Mutations in a minibinder against a Desulfurococcaceae nucleotidyltransferase domain-containing protein

A tyrosine marks the binding site on this target, a nucleotidyltransferase domain-containing protein from Desulfurococcaceae. It lies near an isoleucine and two phenylalanines, with acidic and basic side chains around them. All structures and binding effects described here are computed predictions, not experimental findings.

Target sequence: MRSQRLFEIRREVVEILKKLAREINATIYLFGSYARGDHTLESDVDVVIACKCFEGMEYTDRVEFVRVRLPHDIGFDIIALTPRELSIKIQKAFFRDISRYWIEIRPQQ

Starting minibinder (86 residues): QDEEEKFEELKKIYNELKKKFDNNQPGPIGEARPAKDELREFLINLDDDDDPDTRKLIEEVKKLLKKFKRLIRKQKKKKKKKKKKK

Predicted structure:
């Protein structure tokens, strides 16, 4: 069931992601239940973050770099890649599937 | 091969953390979260084109990822209850 609360939290999430995109100059792709609109209050927010700022970082360091810049009361499931890494992976089945419906958030949005 | 060995390693980590949680032993979110992030990294690096065995592994990895996320949520709820008792 979709409630007013579910609609409000999705709008809040999008605004949070817009602010993050501007802060670190990243393109963010929202996918999963929040992008499809079938999320629940228990759902994590699934995001791909494409940022040059990740160059030279280990993957887990990238995830923590992002996580400290997000509110802690919302569960985010973070995929942190450089734009070049994403361009290589976009043809793989996982990324091909989610890119069919993901919502792109650029730094100027 | 290396992918199967990595997946089995991550499954063992989940099972150990779940057992600690079920037995009310210390199992901080700090141990579960890095393993979940590593599992997510493992998932996005699987090369799955035209290989049904890899497609099957991807589905098993997705199931384990959901289990990790659920465990982390339960650990957070349990910590909140302990704080309120203090």
């Amino acid at each position: 069931m979709r409630s007013q609360r579910l609609f409000e939290i999705r709008r809040e999430v999008v605004e949070i992601l817009k602010k993050l995109a501007r802060e670190i100059n990243a393109t963010i792709y929202l996918f999963g239940s929040y992008a499809r609109g079938d999320h629940t209050l228990e759902s994590d927010v699934d995001v791909v973050i494409a940022c040059k700022c990740f160059e030279g970082m280990e993957y887990t360091d990238r995830v923590e770099f992002v996580r400290v810049r997000l509110p802690h009361d919302i569960g985010f499931d973070i995929i942190a890649l450089t734009p070049r890494e994403l361009s290589i992976k976009i043809q793989k089945a996982f990324f091909r599937d989610i890119s069919r419906y993901w919502i792109e958030i650029r730094p100027q949005q | 091969q290396d992918e199967e060995e990595k997946f089995e390693e991550l499954k063992k980590i989940y099972n150990e953390l779940k057992k600690k949680f079920d037995n009310n032993q210390p199992g901080p979110i700090g141990e579960a979260r890095p393993a979940k992030d590593e599992l997510r990294e493992f998932l996005i690096n699987l090369d799955d084109d035209d290989d049904p065995d890899t497609r099957k592994l991807i589905e098993e990895v997705k199931k384990l990822l959901k289990k990790f996320k659920r465990l982390i949520r339960k650990q957070k709820k349990k910590k909140k209850k302990k704080k309120k008792k203090k």

The binder meets the target through its second and third helices and the loop between them. Each mutant alters the binder and is compared with the working design, the best sequence up to that point, which is initially the starting one.

The p.Asp48Phe, p.Lys62Met mutant is predicted to be a much weaker binder than the working design and is discarded. In the binder's loop, Asp48 rests on target Ala93 and hydrogen-bonds to its backbone, a bond that a phenylalanine side chain cannot make. Binder Lys62, in helix 3, only grazes target Phe94. The mutant cannot be placed reliably on the target, so its contacts are unknown.

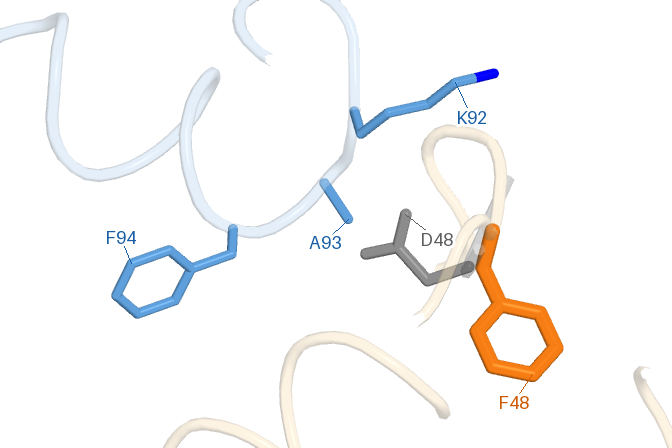
Binder p.Asp48Phe near target Lys92, Ala93 and Phe94, with the old side chain gray, the new one orange and target residues blue. These views use one predicted model apiece and draw its polar contacts as dashes; the description keeps to bonds found in a majority of the models.

With p.Asp49Thr and p.Lys77Tyr, predicted binding weakens sharply, and neither is kept. The binder's loop residue Asp49 forms a salt bridge with target Arg96, and its helix 3 residue Lys77 forms one with target Glu42. Both replacements are uncharged, which may explain the loss, although no dependable complex emerges.

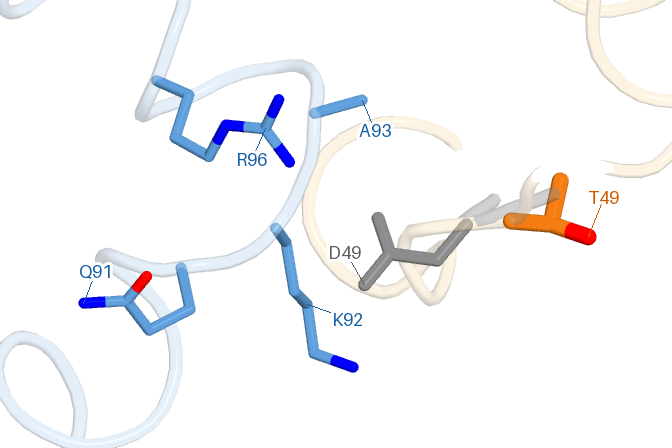
Binder p.Asp49Thr near target Lys92, Ala93 and Arg96.

Once p.Arg33Glu and p.Asp37Pro are made, the modelled interaction is severely undermined, and the pair is dropped. In binder helix 2, Arg33 lies against the like-charged target Arg67, while Asp37 pairs with that arginine despite the nearby target Glu64. Glutamate might suit Arg67, but proline removes a salt bridge and tends to distort helices. The mutant's binding position is again uncertain.

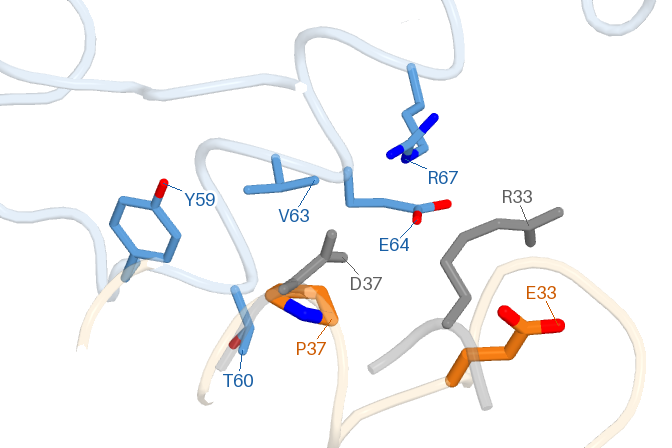
Binder p.Arg33Glu and p.Asp37Pro near target Val63, Glu64 and Arg67.

Comparing p.Arg33Phe plus p.Leu43Met with the working design gives a near tie in predicted binding, so the working design stays. Binder Phe33 makes no lasting contact, and Met43 in helix 2 covers target Phe94 as leucine does. In helix 3, Lys76 comes against target Glu42, while Lys77 loses its salt bridge there and Lys69 packs less against target Asp77. These shifts may offset one another.

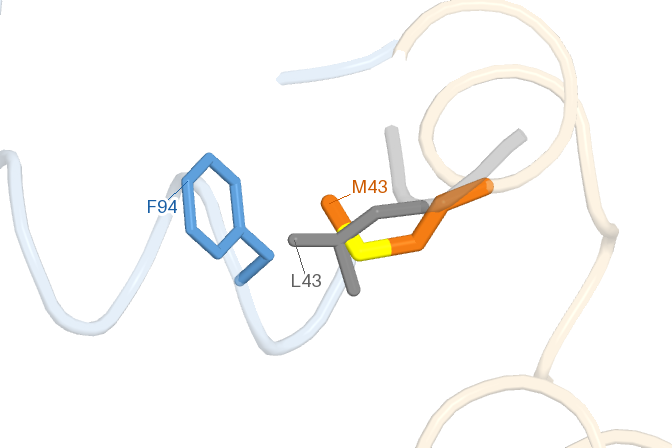
Binder p.Leu43Met beside target Phe94.

With p.Arg33Ala and p.Arg55Ile introduced, computed affinity holds roughly steady, and neither is adopted. Binder Ala33 no longer reaches target Arg67. Arg55, in binder helix 3, only brushes target Ala93 and Asp97, and isoleucine makes no consistent contact. Both arginines appear dispensable.

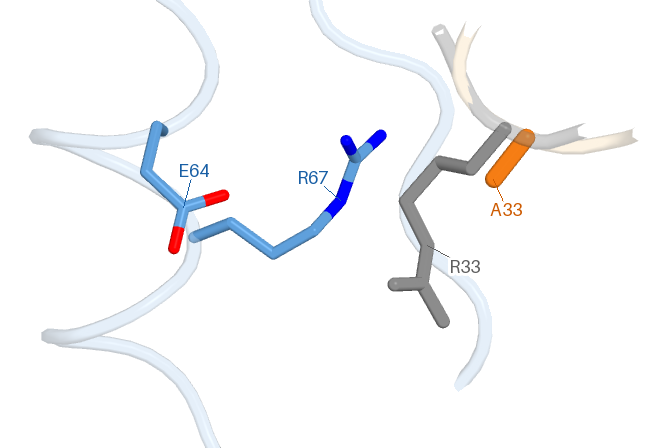
Binder p.Arg33Ala near target Glu64 and Arg67.

The p.Arg33Lys, p.Arg40Ile mutant is predicted to bind about as well as the working design, which is retained. Binder Lys33 stays clear of the target. In helix 2, Ile40 gives up the arginine's salt bridge with target Asp77 but packs against that residue and target Ile79. Binder Ile44 gains a backbone hydrogen bond to target Lys89, while Lys69 loses packing on target Asp77. Shape may partly compensate for charge here.

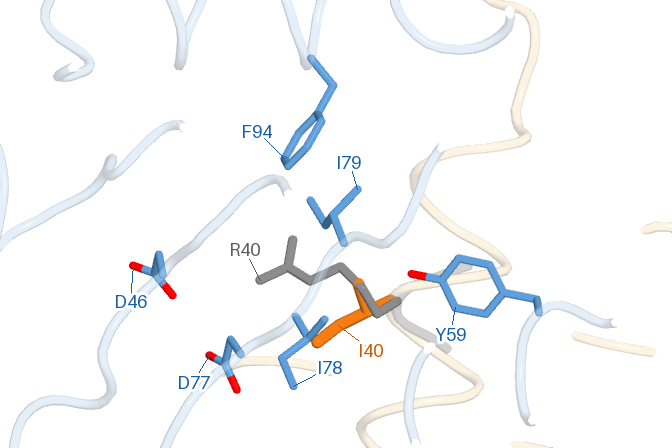
Binder p.Arg40Ile near target Tyr59, Asp77 and Ile79.

With p.Pro34His and p.Ile44Leu, predicted binding improves greatly, and this mutant becomes the working design. Both sites are in binder helix 2. Pro34 has no regular partner, whereas His34 rests on target Thr60 and hydrogen-bonds to it. Leu44 keeps the packing on target Tyr59, Ile79 and Phe95, gives up Phe94, and adds a backbone hydrogen bond to target Lys89. Binder Asp37 and Arg40 settle onto target Thr60 and Tyr59, respectively, although Asp48 loses packing on target Ala93 and Lys69 its bridge to target Asp46. Removing proline and a β-branched residue may let the helix seat better, but the two contributions cannot be separated.

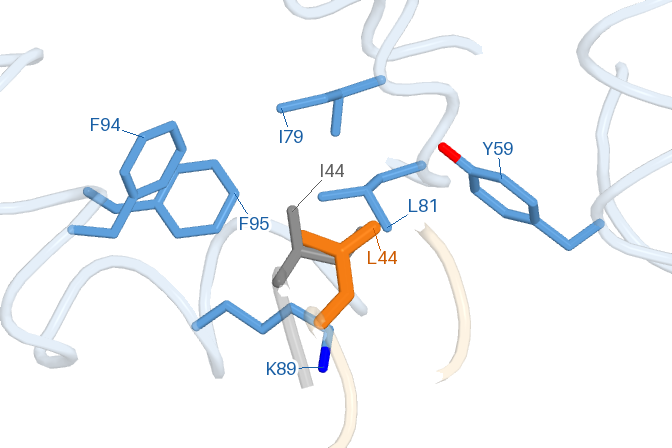
Binder p.Ile44Leu among target Tyr59, Ile79, Lys89, Phe94 and Phe95.

Once p.His34Ser and p.Lys69Asp are made, the predicted interaction is much weaker, and both are rejected. The shorter binder Ser34 loses hold of target Thr60. In helix 3, Asp69 replaces a salt bridge to target Asp77 with a negative charge close to both that residue and target Asp44. Repulsion is a likely contributor, alongside the lost histidine contact.

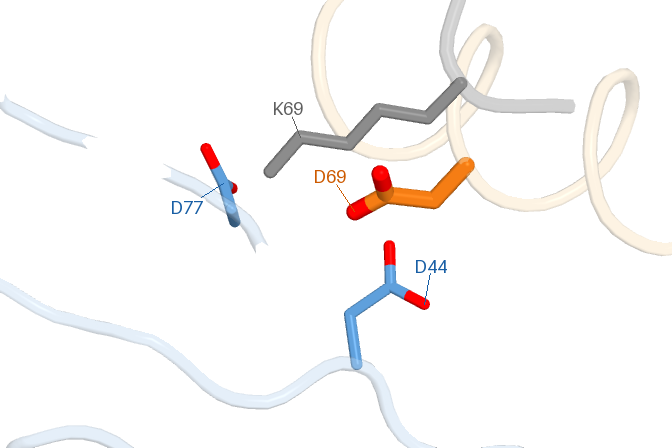
Binder p.Lys69Asp facing target Asp44 and Asp77.

Between p.Leu44Val plus p.Asp47Tyr and the working design, the predicted advantage goes to the working design, which stays. Binder Val44 touches target Ile79, Lys89 and Phe95 but loses Tyr59 and the backbone hydrogen bond. In the loop, Tyr47 trades a glancing contact with target Lys92 for packing on target Phe94. Binder Asp48 gains a salt bridge to target Lys89, and Arg73 a hydrogen bond to the backbone of target Glu42. However, binder Asp37 and Arg40 slip off target Thr60 and Tyr59, suggesting that valine is too short to seat the helix.

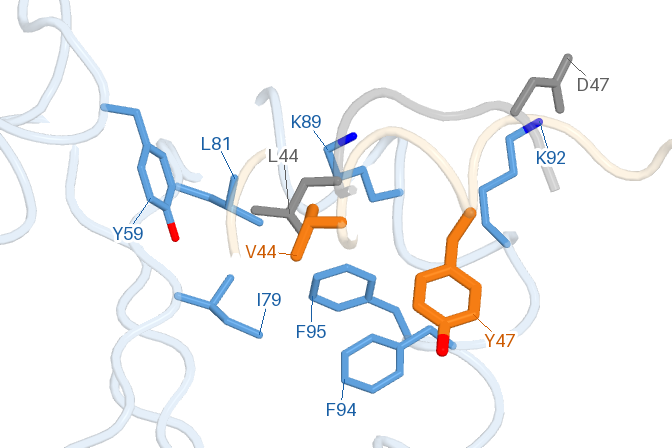
Binder p.Leu44Val and p.Asp47Tyr near target Tyr59, Ile79, Lys92 and Phe94.

With p.Lys69Arg and p.Lys76Arg introduced, predicted affinity rises, and both join the working design. In binder helix 3, Lys69 bridges only to target Asp77, whereas Arg69 packs against it and extends the salt bridging to target Asp44 and Asp46. Binder Lys76 skims target Gly75, whereas Arg76 pairs with target Asp44. Binder Lys77 also gains packing on target Glu42. Since the charge is unchanged, the gain probably reflects arginine's reach and its broad guanidinium group, which can engage neighbouring carboxylates together.

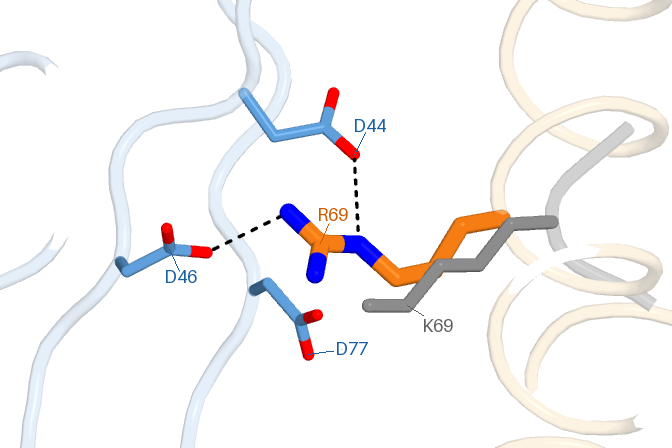
Binder p.Lys69Arg facing target Asp44, Asp46 and Asp77.

The p.Glu41Met, p.Arg76Asn mutant is expected to be a far weaker binder than the working design and is not kept. In binder helix 2, Met41 lies on target Tyr59 as glutamate does, but the adjacent Arg40 loses that ring. Binder Asn76, short and neutral, forfeits the salt bridge to target Asp44. Both regions of the interface may therefore suffer.

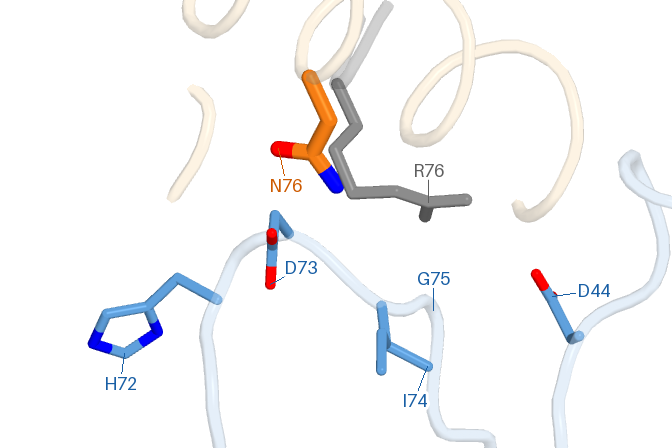
Binder p.Arg76Asn near target Asp44, His72 and Gly75.

With p.Arg40Tyr and p.Asn45Asp, modelled binding weakens, and both are discarded. Binder Tyr40 packs on target Asp77 and Ile79, but offers Asp77 a hydrogen bond in place of a salt bridge and leaves target Tyr59. Position 45, in helix 2, only grazes target Lys89 with either side chain. Binder Arg69 also loses its bridges to target Asp44 and Asp46, so the cost seems to spread to helix 3.

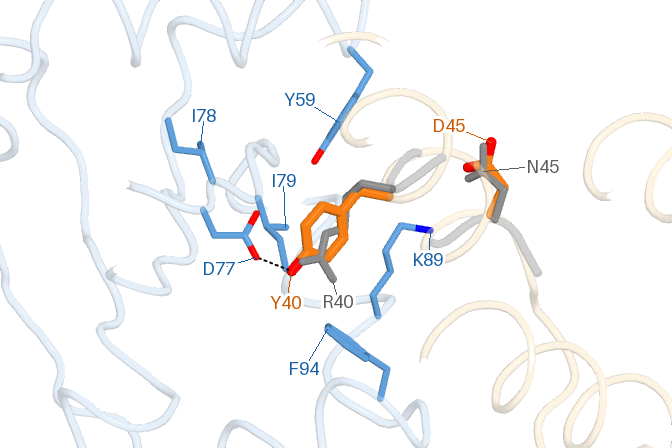
Binder p.Arg40Tyr and p.Asn45Asp near target Tyr59, Asp77, Ile79 and Lys89.

Once p.Glu38Lys and p.Arg40Asn are made, the computed interaction is undermined, and the working design stands. In binder helix 2, Lys38 packs on target Thr60, which glutamate scarcely reaches. Binder Asn40, however, only skims target Tyr59, Asp77, Ile78 and Ile79. Losing both the packing and the salt bridge of arginine probably outweighs the added contact.

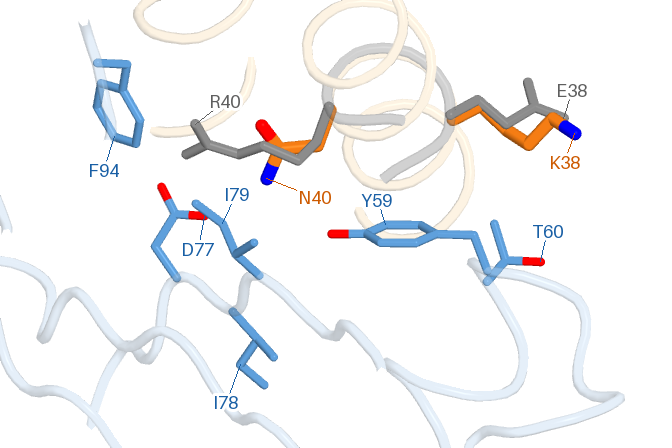
Binder p.Glu38Lys and p.Arg40Asn near target Tyr59, Thr60, Asp77 and Ile79.

Set against p.Glu41Tyr plus p.Arg76Ser, the working design has the advantage in predicted binding and is retained. Binder Tyr41 keeps contact with target Tyr59, but Arg40 and Leu44 both lose it. Binder Ser76 lacks the bridge to target Asp44, and Arg73 loses its own. New contacts, from binder Leu44 to target Phe94 and a hydrogen bond from binder Asn45 to target Lys89, apparently fail to compensate.

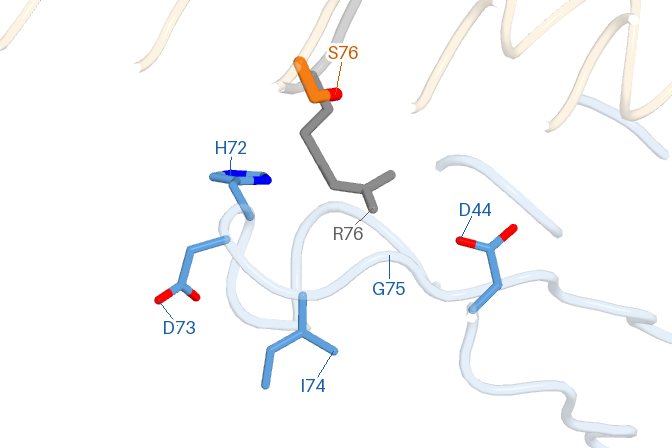
Binder p.Arg76Ser near target Asp44, His72 and Gly75.

With p.Lys36Asp and p.Asp37Ser introduced, predicted affinity falls steeply, and neither is carried forward. Binder Lys36 in helix 2, though close to target Arg67, pairs with target Asp77, while aspartate finds no stable partner. Binder Ser37 touches target Thr60 and Val63 but loses the salt bridge to Arg67. Binder Arg69 also releases target Asp44 and Asp46, and Lys77 loses packing on target Glu42. The adjacent charge pairs may help hold both helices in place.

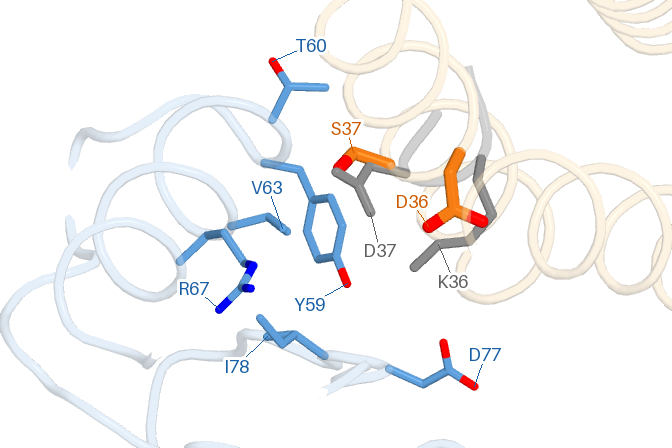
Binder p.Lys36Asp and p.Asp37Ser near target Thr60, Val63, Arg67 and Asp77.

The p.Glu41Met, p.Leu46Asp mutant is predicted to be a weaker binder than the working design and is set aside. Binder Met41 again rests on target Tyr59 while Arg40 leaves it. Loop position 46 has no persistent target contact with either side chain. Binder Arg69 shifts its packing from target Asp77 to Asp44, and Arg76 loses its salt bridge. Every replacement of Glu41 coincides with Arg40 leaving the tyrosine, suggesting that the glutamate helps position its neighbour.

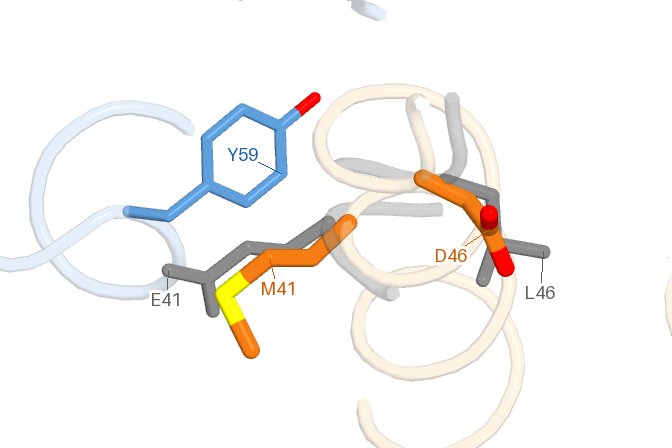
Binder p.Glu41Met and p.Leu46Asp, with target Tyr59.

The best design overall carries p.Pro34His, p.Ile44Leu, p.Lys69Arg and p.Lys76Arg. It is predicted to bind far better than the starting design, and its interface is modelled with confidence.

Final sequence: QDEEEKFEELKKIYNELKKKFDNNQPGPIGEARHAKDELREFLLNLDDDDDPDTRKLIEEVKKLLKKFRRLIRKQRKKKKKKKKKK

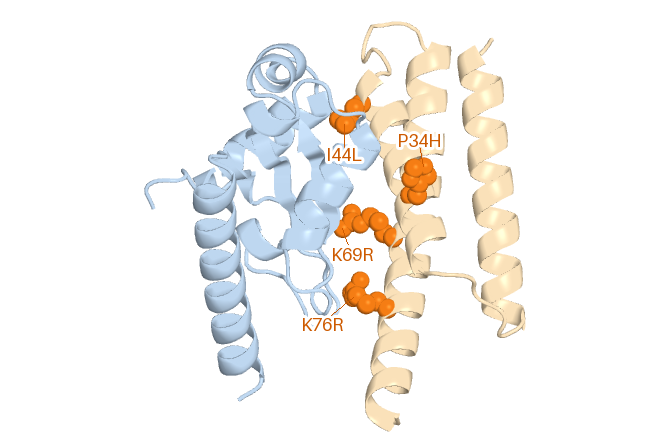
The final complex, with the target pale blue, the binder pale orange and the side chains that differ from the start as orange spheres.

The predictions favor a binder that covers the target's nonpolar patch and matches the charges around it. On helix 2, they favor leucine at position 44 against target Tyr59, Ile79 and Phe95, histidine at 34 against target Thr60, and a long side chain at 40, where arginine spans target Tyr59 and Asp77, with Glu41 beside it. Binder Lys36 and Asp37 supply opposite charges to target Asp77 and Arg67. On helix 3, they favor arginines at 69 and 76, with Arg73 and Lys77, facing the target's acidic Glu42, Asp44, Asp46 and Asp77. The binder's loop aspartates at 47 to 49 appear worth keeping, while position 33 tolerates phenylalanine, alanine or lysine.

The predictions disfavor negative or short neutral side chains facing the acidic cluster, shortened side chains at binder positions 40 and 44 that lose their packing, and proline within helix 2. Because the mutations come in pairs, these single-position preferences remain inferences.